# Shaping a nanobody against SarZ

A tryptophan sits on a loop of SarZ, just past a helix lined with aromatic side chains. SarZ is an HTH-type transcriptional regulator from Paenibacillus, and the binder designed against this patch was a 124-residue nanobody.

Target sequence: MSDREEDRLEVYRIIQSVREVNKTIFYAFWNEEQHLDLTAIQHMALAILNKRPNIGLSELAEIAHVGSSSMSGVVDRLNKAGYIARGRHEHDRRSLVLTLTTEGKDIMQKVDAMWMERVLPILDIPKEQLELLLDVHKQMIMKLTPKGMNQLEQSSNDTTR

Starting nanobody: QVQLVESGGGSVQAGGSLRLSCAASGSTLSNYNMAWFRQAPGKGREGVAVILANGETFDAVKGRFTISQDNAKNTLYLQMNSLKPEDTAMYYCAAWGPDDGGLYPPPKSQADYWGQGTQVTVSS

Folding the sequences together gives this model.
Amino acid sequence: MSDREEDRLEVYRIIQSVREVNKTIFYAFWNEEQHLDLTAIQHMALAILNKRPNIGLSELAEIAHVGSSSMSGVVDRLNKAGYIARGRHEHDRRSLVLTLTTEGKDIMQKVDAMWMERVLPILDIPKEQLELLLDVHKQMIMKLTPKGMNQLEQSSNDTTR
Amino acid sequence: QVQLVESGGGSVQAGGSLRLSCAASGSTLSNYNMAWFRQAPGKGREGVAVILANGETFDAVKGRFTISQDNAKNTLYLQMNSLKPEDTAMYYCAAWGPDDGGLYPPPKSQADYWGQGTQVTVSS
């Protein structure tokens, strides 16, 4: 087996293990007994608002790392469901901010509890191994980012030809 | 408004195959998380397969069913192989509005759109 083919198989194995973890988590919530009643982005939005109440749509979208138009749709659905409400900013009463309703906090906490129950066994892994895993994930993201490693920033940016 | 219309259901002997189609109008399917659900008489709707907007697929029927999407035809498919009598159900397609990929299946209670369903009957 060539060195290139061995490298390909090793990279494949690493990437496939990440995909298997993701699929395992996904299937953990597949059955009716364990299904969650919020989309992943709805759940994240409510969790952010629980921790940071009275923020605007733009700030919510930024914290969630999603586009403003996508988050606007999410907010509209959450508002229609009665899980969030629009209110006035404390210092600028013309600015609208988002808050959790009692119903929104209740559903967010229910979904959190169900999620945690299913994923909590990951913490049975020794803490040192989990911290190493998190560090390795960060390094992988850095090395795989298309614009990473400053290659475009370092290459010929002072070339004036 | 998105409209979803299923077709391709019918009666088939155990061991047979069917391909279901879900034609969408009013928006582009590639922006949505999409799924097939089924409901047997007297049972709740259960998820059968999911395709996320990023193209990643998930299925619950031990590799017998394959979800796919043809963006040029704006159509979602479910290829069902090695059919068994317990697969008898009304099959529905569903869509969730623009969203990033999720850590878990899109909840049926939060689906933005549903088709009217197509019946699949598998005789032993």

Every structure and outcome here was computed, and none was checked by experiment. Numbering runs sequentially along each chain rather than following an antibody scheme.

In the starting model, the nanobody's CDR2 and nearby framework lay against target F26, Y27 and that tryptophan, W30, while CDR3 reached across target residues 36 to 43. Each candidate was made from, and compared with, the best design so far, called the baseline.

## D59G and G102N

Owing to D59G and G102N, the predicted complex weakened sharply. In CDR2, D59 had made a backbone hydrogen bond to target Y27, while G102 in CDR3 had grazed target F26. The candidate found no reliable placement, and either mutation could have been responsible.

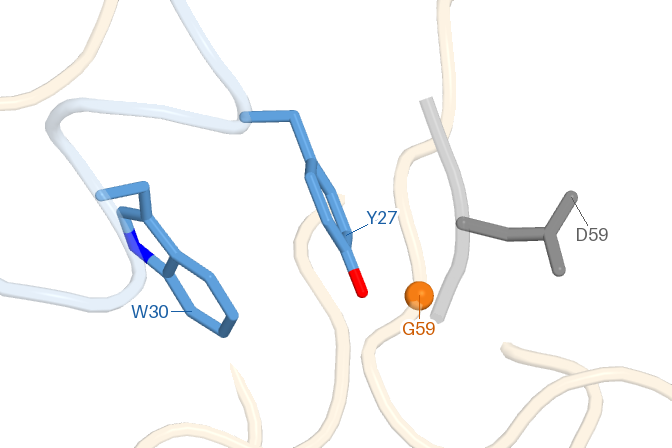
D59G near target Y27 and W30, with the old side chain gray, the new one orange and target residues blue. Each close-up shows one of several predicted models, with close polar atoms joined by dashes; a bond that most other predictions lack is treated as absent in the text.

## D59L and S109V

Applied to the baseline, D59L and S109V were predicted to be highly detrimental to binding. Binder D59 had bonded to target Y27, and S109 in CDR3 had only brushed target D37. With both polar side chains made hydrophobic, no dependable pose emerged.

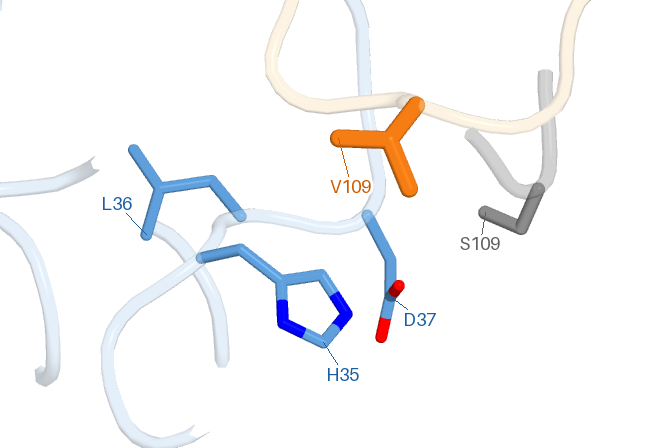
S109V, overlaid on the baseline pose, beside target H35, L36 and D37.

## D59R and S109M

When D59R and S109M were introduced, the modelled complex was much weaker, and its arrangement uncertain. Every candidate so far had replaced binder D59, suggesting that it mattered, though it was never changed alone. Its bond to target Y27 used the backbone, so that contact did not explain a need for aspartate.

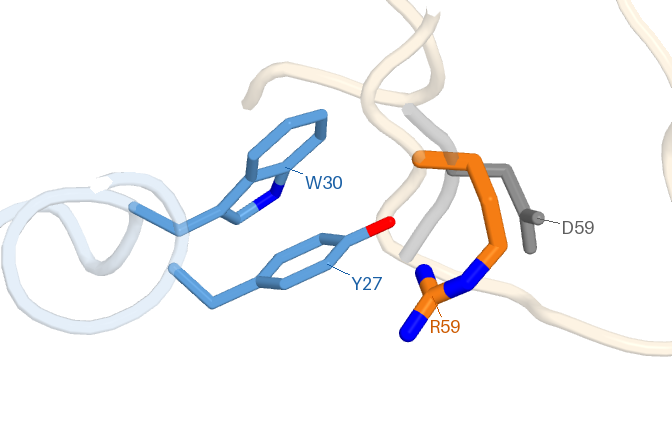
D59R, overlaid on the baseline pose, near target Y27 and W30.

## D99S

Following D99S, the nanobody was expected to bind more weakly. D99 in CDR3 had packed against target I41, whereas serine kept no consistent contact. The shorter side chain probably could not reach.

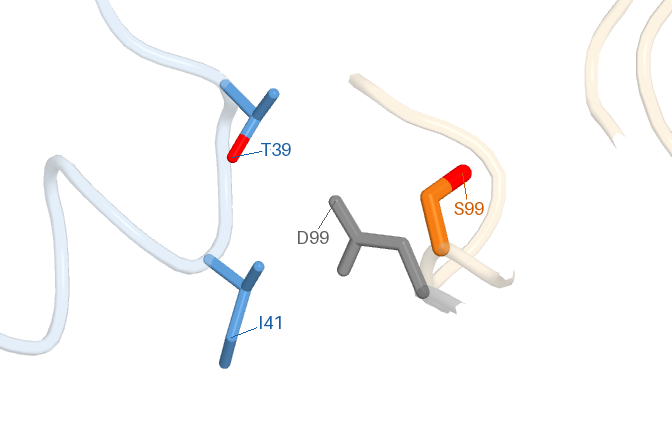
D99S beside target T39 and I41.

## F58Y and G97T

As a variant of the baseline, F58Y with G97T was a stronger predicted binder, and both mutations were carried forward. In CDR2, tyrosine kept phenylalanine's packing against target K23, F26 and Y27, though not W30 in this model. Position 97 in CDR3 still only skimmed target R77, while binder Y104 gained packing against target H43. Neither mutation could be credited individually.

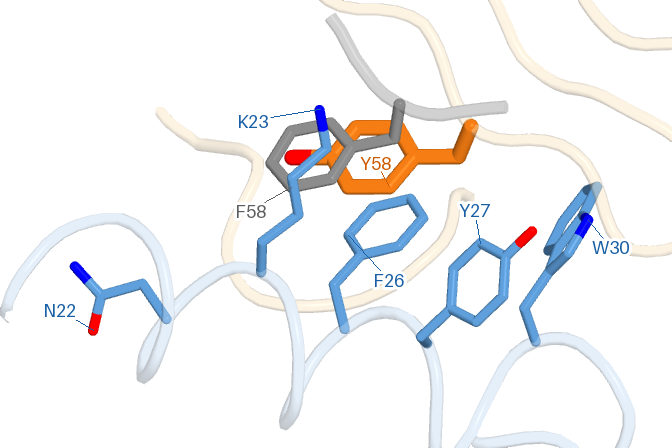
F58Y among target K23, F26, Y27 and W30.

## Y104E and Q110V

With Y104E and Q110V, the computed complex weakened greatly. In CDR3, Y104 had nestled among target L36, T39, A40 and W115 and hydrogen-bonded to H43. Binder Q110 had bonded to target Q42 and the D37 backbone. No credible pose remained, plausibly because glutamate put a charge in a largely hydrophobic pocket and valine could not make side-chain hydrogen bonds.

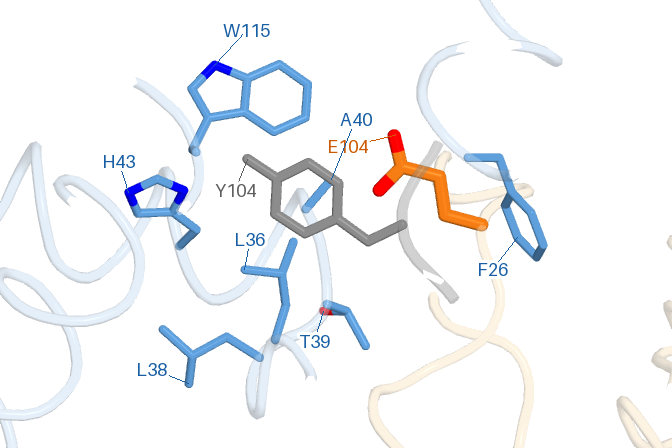
Y104E, overlaid on the baseline pose, among target L36, T39, A40, H43 and W115.

## P106S and K108S

P106S and K108S together were predicted to harm binding severely. Both CDR3 residues had met target H35, P106 through a backbone hydrogen bond and K108 through packing. The serine version could not be placed with confidence, perhaps because the loop lost both proline's rigidity and lysine's reach.

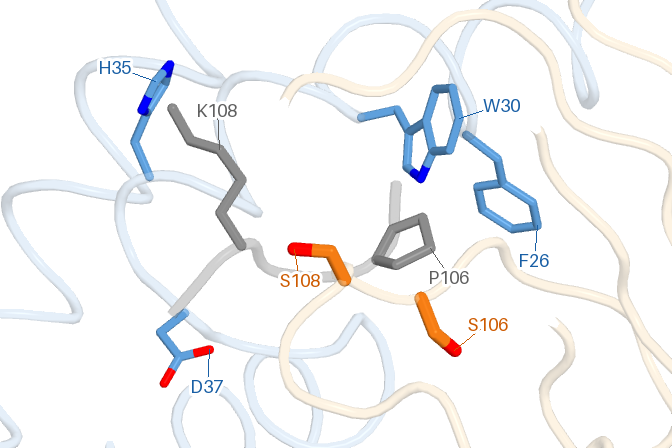
P106S and K108S near target W30, H35 and D37.

## Y58K

Once Y58K was introduced, the predicted complex was far weaker. Binder Y58 had rested against target K23, F26 and Y27, and lysine yielded no convincing pose. It likely suited the patch poorly, lacking a flat ring and bringing a positive charge near target K23.

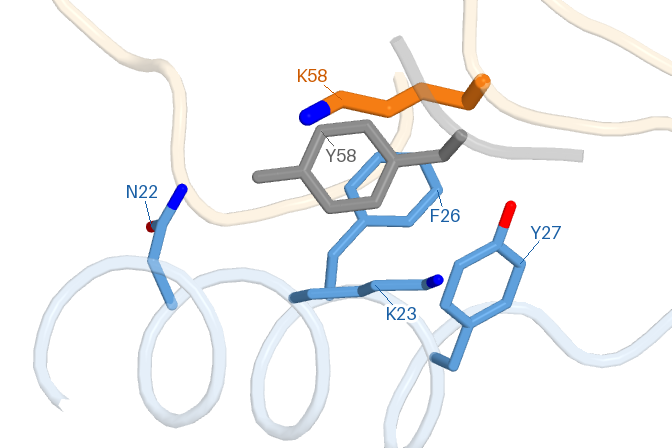
Y58K beside target K23, F26 and Y27.

## V50T and S109N

After V50T and S109N, the nanobody was expected to bind about as strongly as before, and the baseline stayed unchanged. In CDR2, threonine, similar in shape to valine, preserved the packing against target F26 and W30. Binder N109 leaned on target D37 more than serine had, without evident benefit.

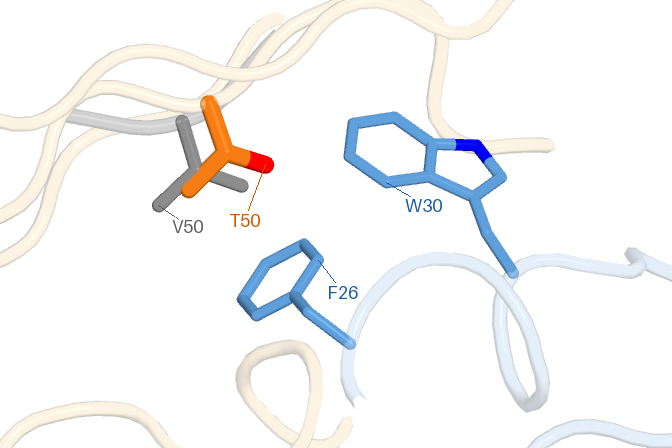
V50T against target F26 and W30.

## K108T and D112Q

The K108T and D112Q variant was a much weaker predicted binder. In CDR3, K108 had packed against target H35, and D112 had formed a salt bridge with target R77. Shortening one and neutralizing the other left no trustworthy pose, and their effects could not be separated.

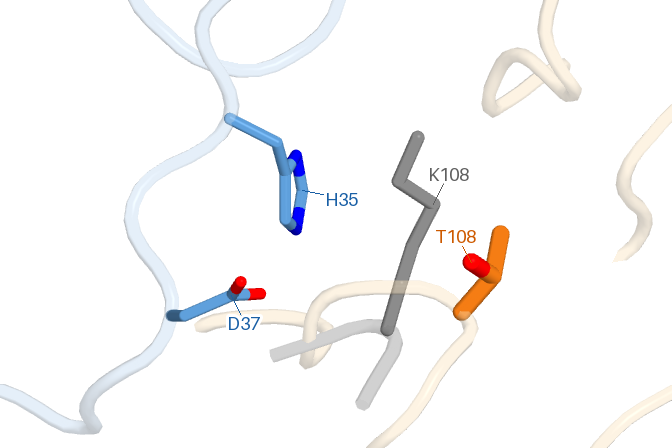
K108T, overlaid on the baseline pose, near target H35 and D37.

## Q110L

Owing to Q110L, the modelled complex weakened. Leucine traded glutamine's hydrogen bonds to target D37 and Q42 for packing against D37 and L38. Binder Y104 also lost its hold on target H43, bonding instead to the backbone of L38 and T39. The new contacts apparently did not repay the lost ones.

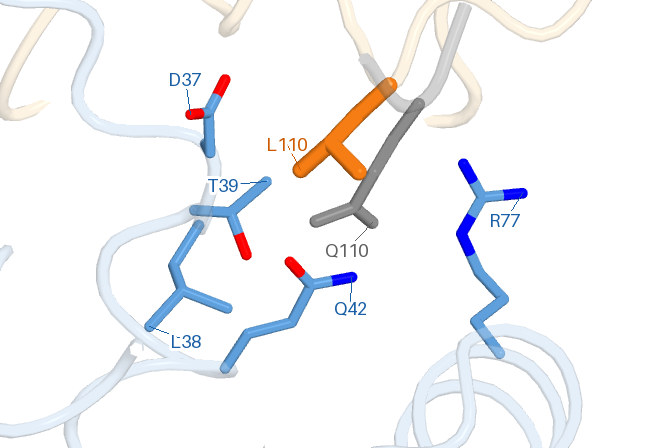
Q110L near target D37, L38, T39 and Q42.

## P107R

Applied to this nanobody, P107R was predicted to be strongly detrimental. The CDR3 proline had packed against target D37, L38 and T39, and arginine kept only the first two. Binder Y58 gained a hydrogen bond to target N22, but binder D99 lost packing on T39, and Y104 lost its L36 contact and H43 bond. Proline may have held the loop in shape for its neighbors.

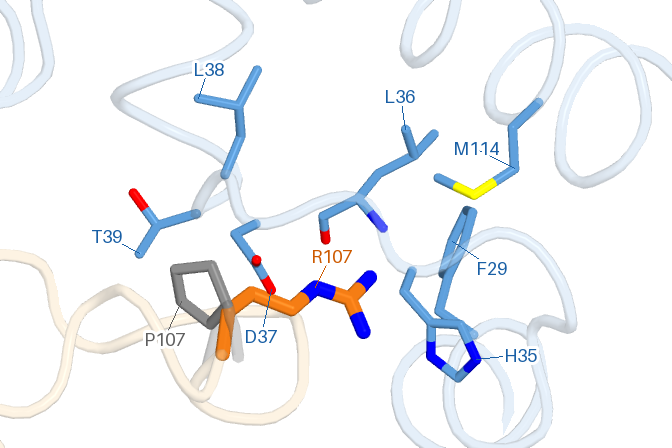
P107R beside target D37, L38 and T39.

## V50R

When V50R was introduced, the computed complex was much weaker. Binder V50 had fitted against target F26 and W30, but arginine gave no settled pose. Given that threonine had been tolerated, arginine's bulk or charge was the likely problem.

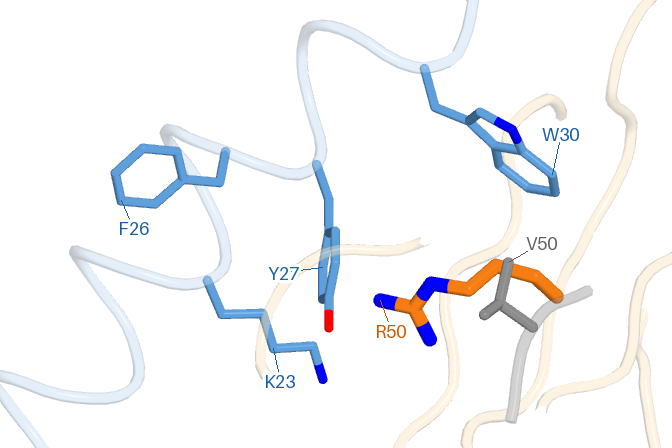
V50R near target F26, Y27 and W30.

## Y58F and D100L

Following Y58F and D100L, predicted binding was weaker. Binder F58 still touched target K23, F26 and Y27, and L100 in CDR3 touched target I41 as aspartate had. The losses lay elsewhere: binder E56's salt bridges to target R19 and K23, and binder Y104's packing against H43. Which mutation caused them was unclear.

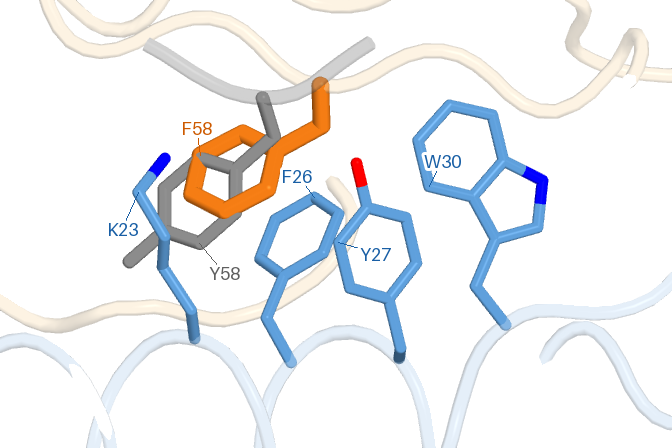
Y58F among target K23, F26, Y27 and W30.

## D99Y

As a variant of the baseline, D99Y was expected to bind far more weakly. Binder D99 had hydrogen-bonded to target T39 and packed against T39, I41 and V74, whereas tyrosine produced no reliable pose. Since serine had also fallen short, this spot seemed to favor aspartate's size or charge.

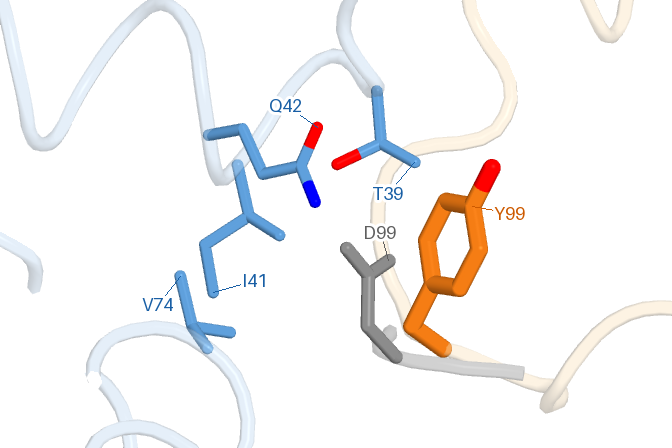
D99Y, overlaid on the baseline pose, near target T39, I41 and V74.

## D100E

Owing to D100E, the predicted complex strengthened, and this candidate became the baseline. Binder D100 had touched target I41, whereas glutamate packed against target V66 and S70 and hydrogen-bonded to S70. One extra methylene apparently brought the same charge within reach of a polar partner.

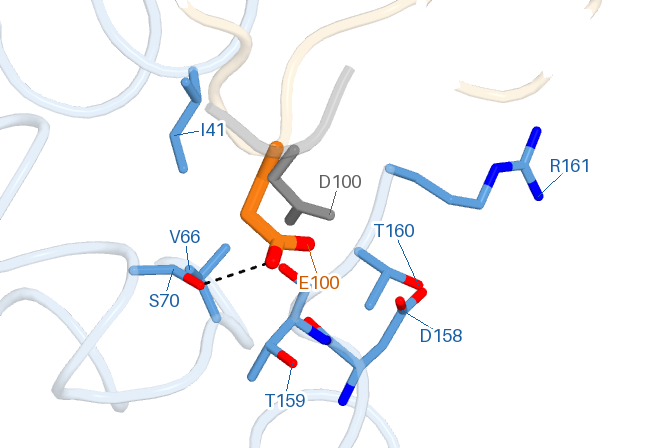
D100E near target I41, V66 and S70.

## D99Y and P107W

Applied together, D99Y and P107W were predicted to be very detrimental, and the baseline was retained. The nanobody adopted a different pose: position 99 left target T39, I41 and V74 for H43, and position 107 left target D37, L38 and T39 for F29, E32, Q34 and V111. The two large rings probably did not fit the original arrangement.

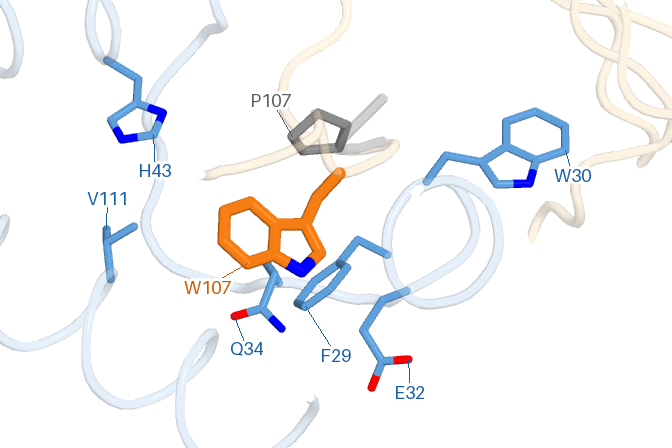
P107W near target F29, E32, Q34 and V111, with the baseline binder overlaid on the candidate's pose.

## The resulting nanobody

The best design carried F58Y, G97T and D100E. It was predicted to bind far better than the start, although its modelled interface was only moderately confident.

Final sequence: QVQLVESGGGSVQAGGSLRLSCAASGSTLSNYNMAWFRQAPGKGREGVAVILANGETYDAVKGRFTISQDNAKNTLYLQMNSLKPEDTAMYYCAAWTPDEGGLYPPPKSQADYWGQGTQVTVSS

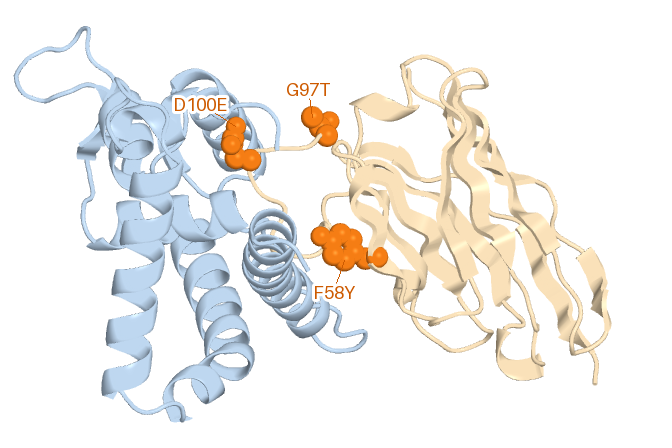
The final complex, with the target pale blue, the binder pale orange and the mutated side chains as orange spheres.

## What this target wants

Against target F26, Y27 and W30, the predictions favor a small, uncharged side chain at binder position 50 and an aromatic ring at 58, with the best design carrying tyrosine. Nearby, binder E56 pairs with target R19 and K23. D59 seems worth keeping, although the evidence comes only from paired mutations.

In CDR3, the models favor Y104 in the pocket around target L36, H43 and W115, compact P107 against target residues 37 to 39, and polar Q110 bonding to D37 and Q42. They also favor two acids of different lengths: binder D99 for target T39, and binder E100 for target S70.

The predictions argue against long, positive side chains at binder positions 50, 58 and 107, large rings at 99, and leucine in place of Q110. Paired mutations also suggest caution in replacing binder P106, K108 or D112.